# Editing a nanobody against a DUF3846 domain-containing protein

The target was a DUF3846 domain-containing protein from Eubacteriales: MKVLIVEPGKYPREADIEHTLEAEQAVVGGTIEAVYPWRDSACIVCNDNGIAENLPLNRMLSDYDIIHGTFFVCGLISNDFTDLTPQQMKHYEEMYHDPQLFFLLGKTLCVEHTTPEEYARVMTPPPNTKESYER

The starting binder was this nanobody: EVQLVESGGGLVKPGGSLRLSCAASGFILGFVGMAWFRQAPGKEREFVSKIRANGIINYADSVKGRFTISRDNAKNSLYLQMNSLRAEDTAVYYCARLSYGDSEENAIWGQGTLVTVSS

This is the structural model for those sequences.
């Protein structure tokens, strides 16, 4: 099954995964939840406990929701997961291309598009770095 | 296209039972939070029961022990078994697909099915 894998702090990557619950759960690191944010025949598959387990903030889902942890994008057909088309693959890669940093300015959630190198510098501190935004 | 179609409502005497069904299309029901809500005339919509993607179930206190939520992933359907029905259970019952993190915000709602509990 052709999917787009999106990890915190990384560029998205195309992958071909087995269409089994085991393989899908292995990608997200736990039990899966499907999220249907688009009218397109595609969805996000993410960790169902990502918020409760405090997994790393990954990408903005909406103005006020952030997907926690690694997720993948796949196609939808007849109430099942399927391959992304080449057009869908390109579209969602562009949508999620840049890793994101999240921080609060007062009560306002702010999102910054970054690179994997900058993300790693900010989020993976040398010993005693304390200025990174974390959730 | 996304649709939720409730059925199984009707008139029933106090102490009776009904089974509500919700047929889902356009998404995989077994991997998303699903819920039942109800709205009595002149009242706000209230939570009845939910089942999370991982199968964890919650009930409103007013229905615990009387109502049972379940799903059949092969039929892409959600159910509510209602036992020991009371007059105060009279409402329109709605099936809902919850959004990320089981939020009601941006939930998708069915049209509802009327349950009337009366002598």

The site lay mostly on the target's strands and loops. The binder's CDR1 ran past target Ala34, Tyr36 and Phe81, CDR2 met target Asp48 and Asn49, and CDR3 set Tyr100 against a largely hydrophobic patch. Numbering is sequential along each chain and follows no antibody scheme. Every structure here was computed, and every binding outcome was predicted from a modelled interface rather than measured.

1. The first design changed binder Ile28 to Phe, Ala53 to Tyr and Asn54 to Lys. Under these edits, the predicted interaction was strongly disfavoured relative to the start. Phe28 lost isoleucine's packing against target Asp80 and Phe81, while Tyr53 lay against target Leu21 and Ile32 instead of Glu33. Lys54 gave up the hydrogen bond to target Asp48, and binder Arg52 let go of target Asn49. The larger side chains may have fitted poorly, though none could be blamed alone. The start remained the working design.

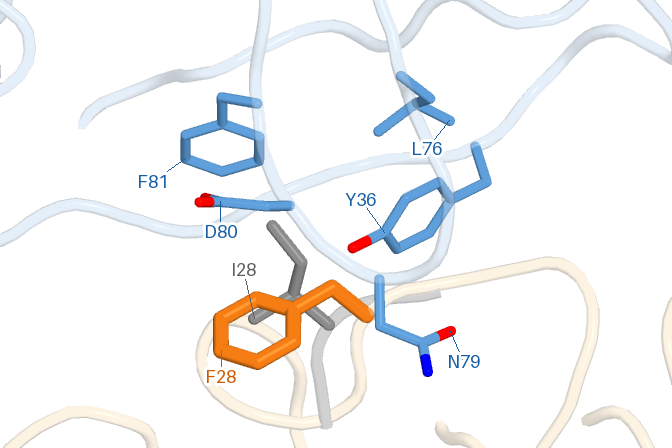
Ile28 to Phe near target Tyr36, Asn79 and Phe81, with the old side chain gray, the new one orange and target residues blue. Throughout, dashed lines are the polar contacts of just the one model drawn; a bond that most other predictions lack is treated as absent in the text.

2. Next came Ile28 to Pro, Tyr100 to Arg and Asn106 to Asp. Once these were made, the binder was predicted to grip about as tightly as the working design, which stayed in place. Pro28 kept isoleucine's contacts, and Asp106 had no steady partner. Arg100 traded part of tyrosine's hydrophobic packing and its hydrogen bond for a salt bridge to target Asp65. That charge pairing may have offset the losses, which included binder Arg52's links to target Asp48 and Asn49.

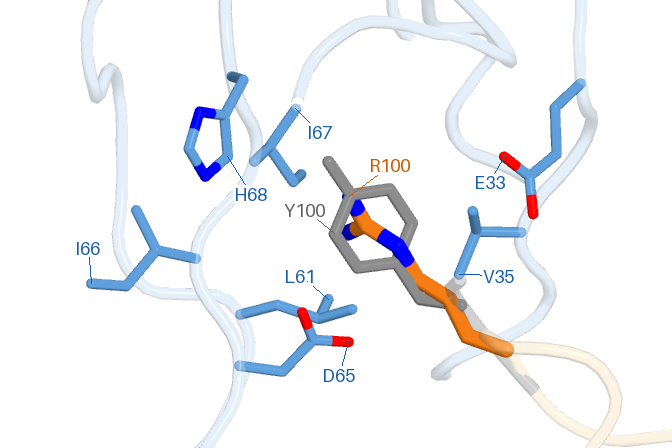
Tyr100 to Arg among target Val35, Leu61, Asp65 and Ile67.

3. The edit here was Val32 to Thr. The predicted verdict: stabilizing for binding. Valine had only grazed target Ala34 and Tyr36, whereas threonine packed against Tyr36 and hydrogen-bonded to it. The two side chains are nearly the same shape, so the gain plausibly came from placing a hydroxyl beside a partner without adding bulk. This became the working design.

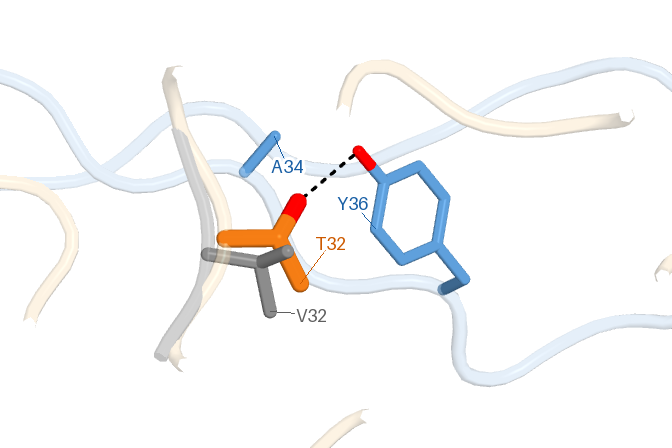
Val32 to Thr beside target Ala34 and Tyr36.

4. This design changed Ser99 to Gly. Basically, that moved predicted binding nowhere. Either residue only brushed target Glu33, so there was apparently little to lose. A new hydrogen bond from binder Asn106 to target Asp65 brought no evident benefit, and the design was set aside.

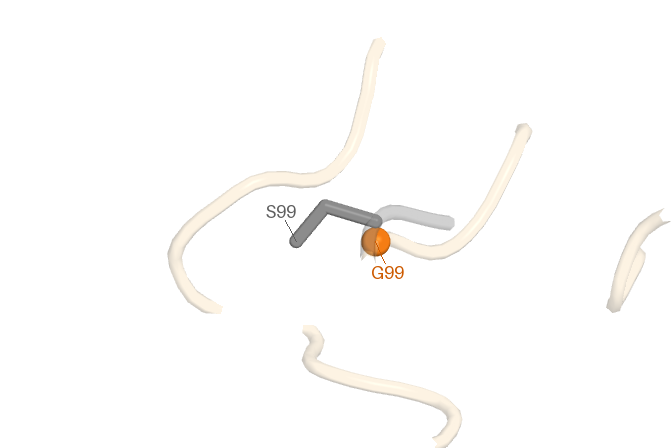
Ser99 to Gly, with no target residue near enough to draw.

5. Ile28 to Pro was then paired with Leu98 to Ala. With both present, the predicted hold loosened greatly, and neither was kept. Position 28 lost its backbone hydrogen bond to target Tyr36 and its contact with target Leu76, and binder Thr32 and Arg52 lost hydrogen bonds too. Position 98 had no steady target contact before or after. Since design 2 had tolerated proline, Leu98 may have been supporting the binder's own loops, although no design isolated it.

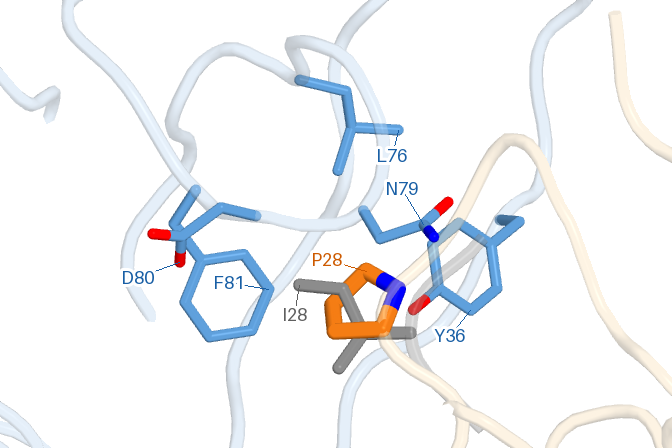
Ile28 to Pro near target Tyr36, Leu76 and Phe81.

6. Another design combined Ile28 to Pro, Ser99 to Gly and Glu105 to Arg. Under these edits, the modelled interaction was essentially unaffected. Arg105 reached target Tyr64, where glutamate had made no lasting contact, and Gly99 stayed peripheral. Pro28 lost touch with target Leu76, and binder Thr32 lost its hydrogen bond to target Tyr36. Gains and losses perhaps cancelled, and the working design stood.

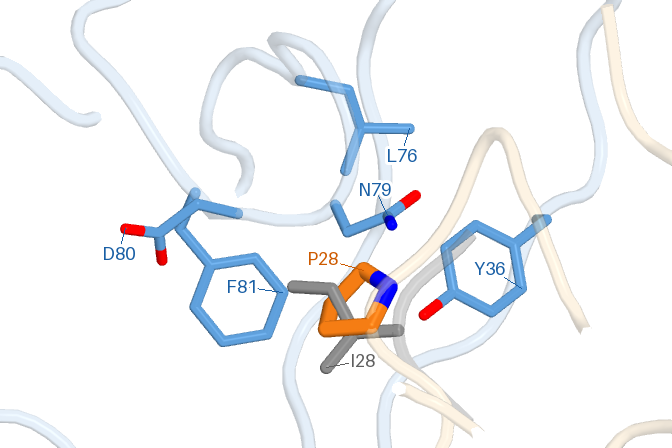
Ile28 to Pro alongside target Tyr36, Asn79 and Asp80.

7. Thr32 to Val came together with Arg97 to Tyr. Once these were made, the binder was expected to grip far more loosely than the working design. Valine gave up the hydrogen bond to target Tyr36, and Tyr97 bonded to that residue's backbone in place of arginine's packing. Undoing design 3 probably explained part of the fall, and losing Arg97 may have added to it. Both edits were dropped.

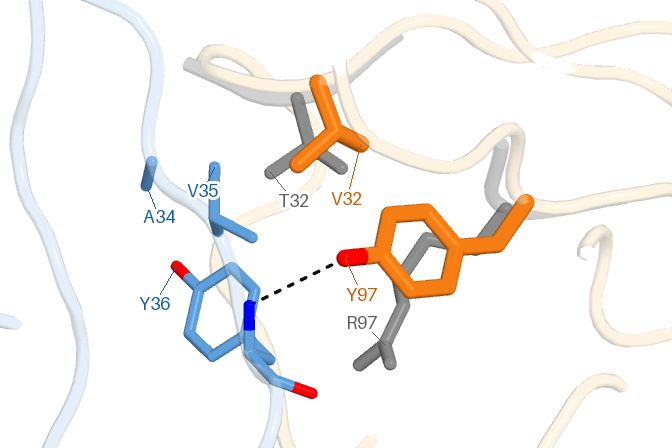
Thr32 to Val and Arg97 to Tyr around target Ala34, Val35 and Tyr36.

8. The next edit was Phe31 to Tyr. The computed verdict: neutral for binding. The ring still sat against target Leu21, Ile32 and Phe81, and the backbone still paired with target Ala34. The hydroxyl found no partner, while neighbouring binder Thr32 came away from target Tyr36. This hydrophobic patch seemed to accept either ring, and Phe31 stayed.

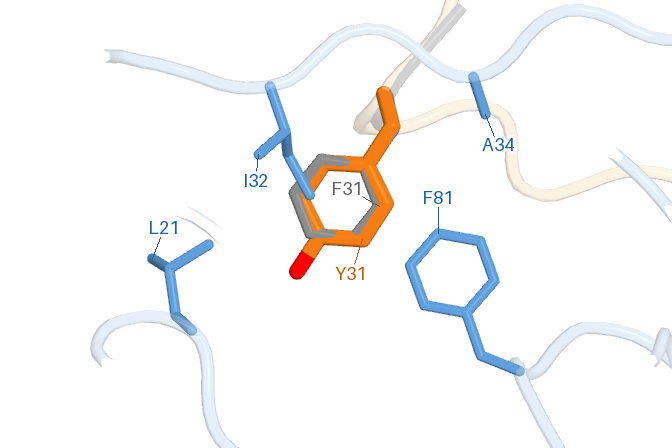
Phe31 to Tyr among target Leu21, Ile32, Ala34 and Phe81.

9. Then came Arg52 to Thr. Put simply, it pushed predicted binding downward. Arginine had formed a salt bridge with target Asp48 and hydrogen bonds to that residue's backbone and to target Asn49. Threonine made no steady contact, presumably because it lacked both the reach and the charge. Arg52 was retained.

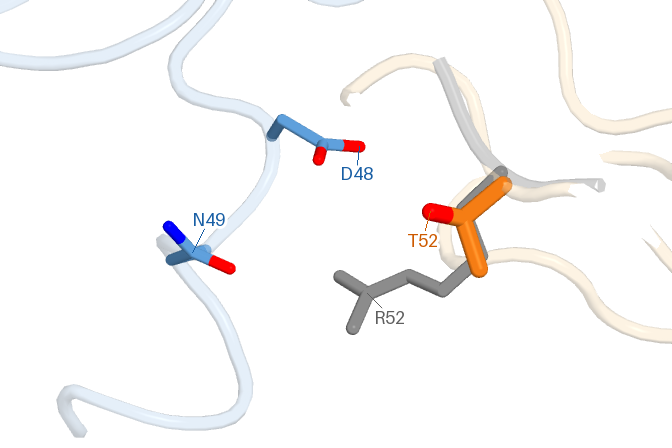
Arg52 to Thr opposite target Asp48 and Asn49.

10. This design carried Phe27 to Arg and Arg97 to Leu. With these present, the predicted hold loosened sharply, and they were discarded. Both original side chains had rested against target Tyr36, suggesting that it mattered to surround that ring with flat, broad groups. The edited binder could not be placed reliably, so its contacts were unknown.

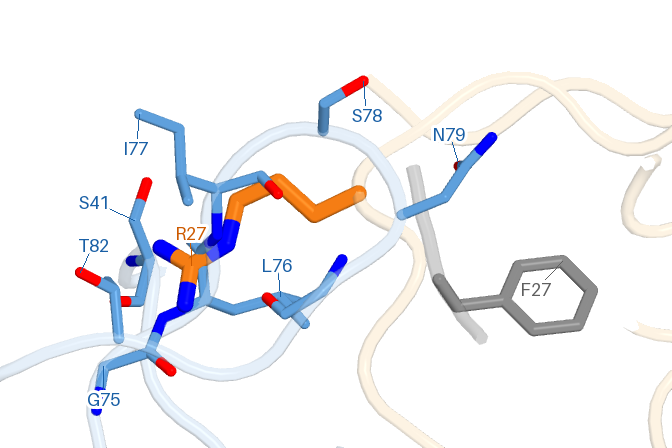
Phe27 to Arg, laid onto the earlier design's pose, near target Leu76, Ser78 and Asn79.

11. Arg97 to Val was tried with Tyr100 to Ile. Under this pair, the computed interaction was heavily disfavoured. Arg97 had lain against target Tyr36, and Tyr100 had spanned target Val35, Cys46, Ile51, Leu61, Asp65 and Ile67 while bonding to the His68 backbone. Short, branched replacements probably could not reach as far, but no dependable pose emerged to show this. The working design was unchanged.

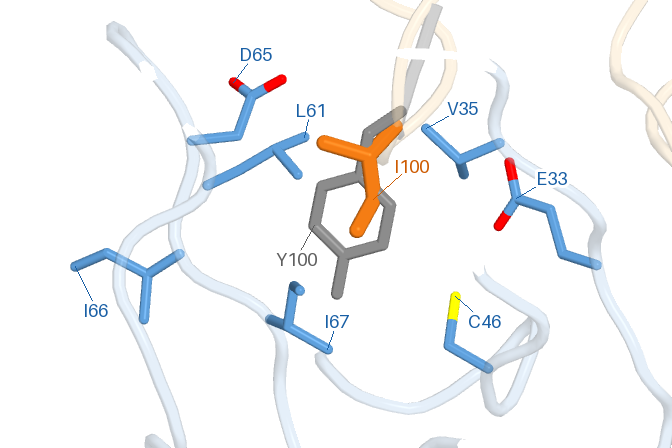
Tyr100 to Ile among target Val35, Cys46, Leu61 and Ile67.

12. The edits here were Gly26 to Pro, Phe31 to Arg and Asn54 to His. Once they were made, the predicted grip was much looser than the working design's, and none was kept. Gly26 had only skimmed the target, but Phe31 had covered a hydrophobic patch and Asn54 had bonded to target Asp48. Putting a charge on that patch was a plausible cost, though the pose was uncertain and the edits were not separated.

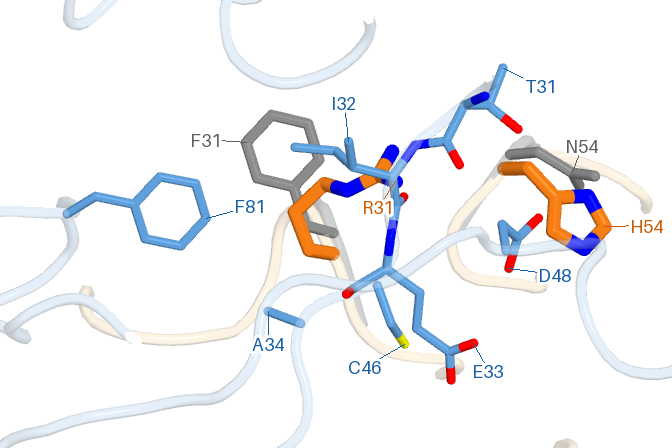
Phe31 to Arg and Asn54 to His, laid onto the earlier design's pose, near target Ile32, Asp48 and Phe81.

13. The next edits were Asn54 to Ser and Glu105 to Arg. The predicted verdict: stabilizing for binding. Ser54 kept asparagine's contact with target Thr31 and its hydrogen bond to target Asp48, and added a backbone hydrogen bond to that aspartate. Arg105 again gained packing against target Tyr64, and its positive charge may have suited nearby target Asp65 better than glutamate did. Neither edit was tested alone, and both entered the working design.

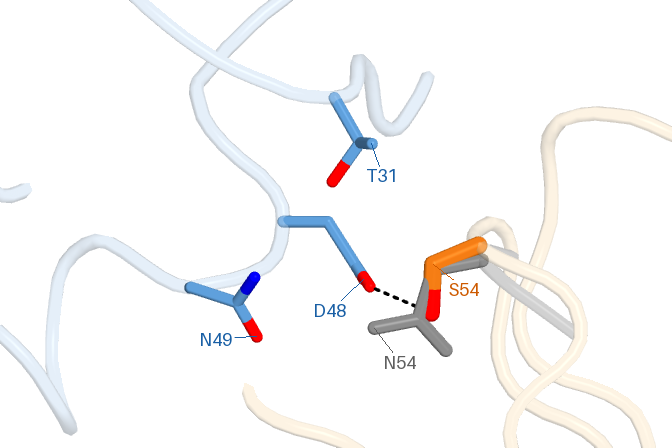
Asn54 to Ser beside target Thr31, Asp48 and Asn49.

14. This design changed Arg52 to His, Arg97 to Tyr and Tyr100 to Gln. Basically, these drove predicted binding steeply downward. They replaced the salt-bridge partner of target Asp48, a packing partner of target Tyr36 and the ring against target Val35 and Ile67. With no trustworthy pose, the loss of several anchors at once was only a likely explanation. The edits were left behind.

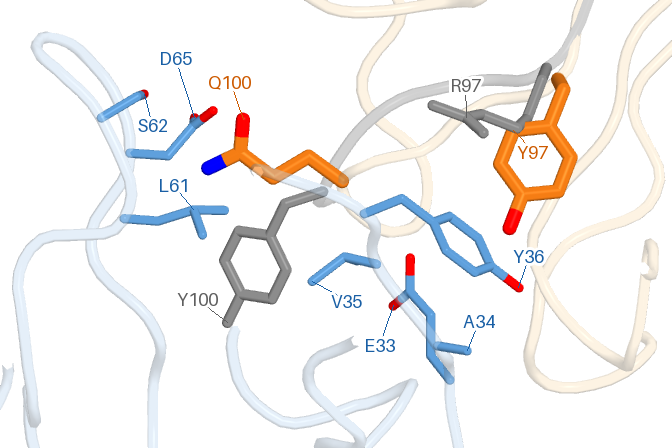
Tyr100 to Gln and Arg97 to Tyr, laid onto the earlier design's pose, near target Val35, Tyr36 and Asp65.

15. Ser54 to Gly was made alone. With it present, the binder's hold was predicted to stay about the same. Glycine lost the contact with target Thr31 and the side-chain hydrogen bond to target Asp48, but kept the backbone one, which suggested that the backbone did much of the work here. Ser54 remained.

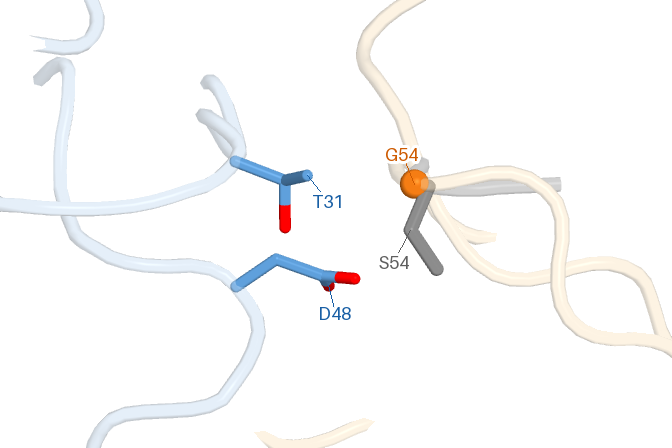
Ser54 to Gly beside target Thr31 and Asp48.

16. Ile28 to Pro and Ser99 to Gly returned, now with Asp102 to Gly. Under these edits, the predicted interaction was favoured. Gly102 removed a negative charge close to target Glu33, and the backbone of binder Gly101 now hydrogen-bonded to that glutamate. Binder Tyr100 also reached target Ile66. Pro28 packed against target Tyr36 instead of bonding to it and lost target Leu76 and Asp80, while Gly99 made only glancing contact. Relief of charge repulsion was a plausible reading, though no design isolated it. All three edits were carried forward.

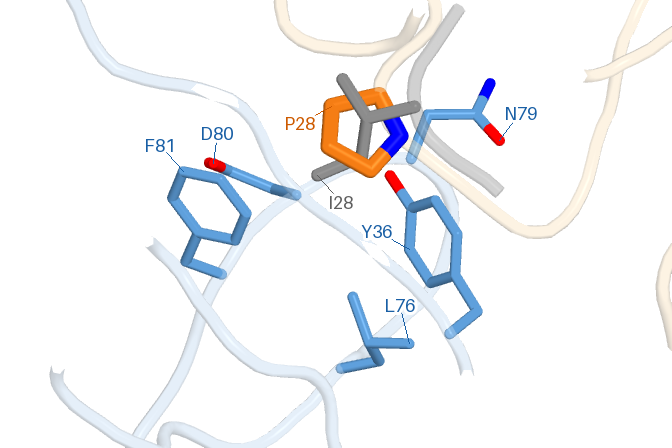
Ile28 to Pro near target Tyr36, Asn79 and Phe81.

That design was the best overall, and was predicted to bind far better than the start. It carried Ile28 to Pro, Val32 to Thr, Asn54 to Ser, Ser99 to Gly, Asp102 to Gly and Glu105 to Arg.

Its sequence was: EVQLVESGGGLVKPGGSLRLSCAASGFPLGFTGMAWFRQAPGKEREFVSKIRASGIINYADSVKGRFTISRDNAKNSLYLQMNSLRAEDTAVYYCARLGYGGSERNAIWGQGTLVTVSS

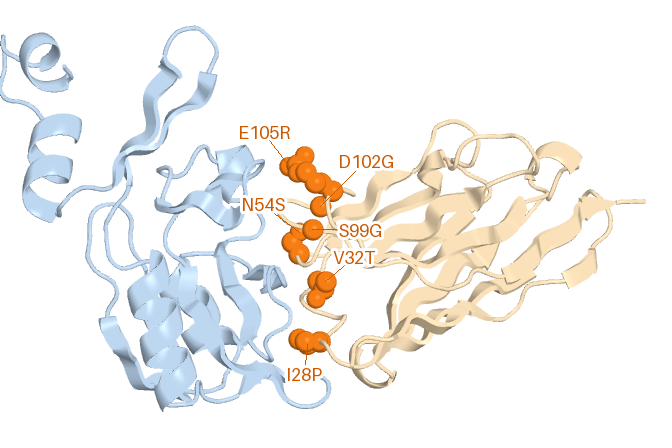
The whole final complex, with the target pale blue, the binder pale orange and side chains that differ from the start as orange spheres.

So what did this target want? The predictions favoured surrounding target Tyr36 with a small hydrogen-bonding side chain at binder position 32, alongside Phe27 and Arg97. They favoured a long, positive side chain at 52, which in the final model formed salt bridges with target Glu33 and Asp48, and a small residue at 54 that offered its backbone to Asp48. The hydrophobic patches suited an aromatic ring at binder position 31 and tyrosine at 100, although arginine at 100 was tolerated in one combination. On this acidic surface, they also favoured designs without the negative charges at binder positions 102 and 105, with Arg105 ultimately pairing with target Asp65.

The predictions argued against shortening binder Arg52 and, on the less direct evidence of combined edits, against replacing Arg97, trimming Leu98, putting a charge at 27 or 31, or adding bulk at 28, 53 and 54.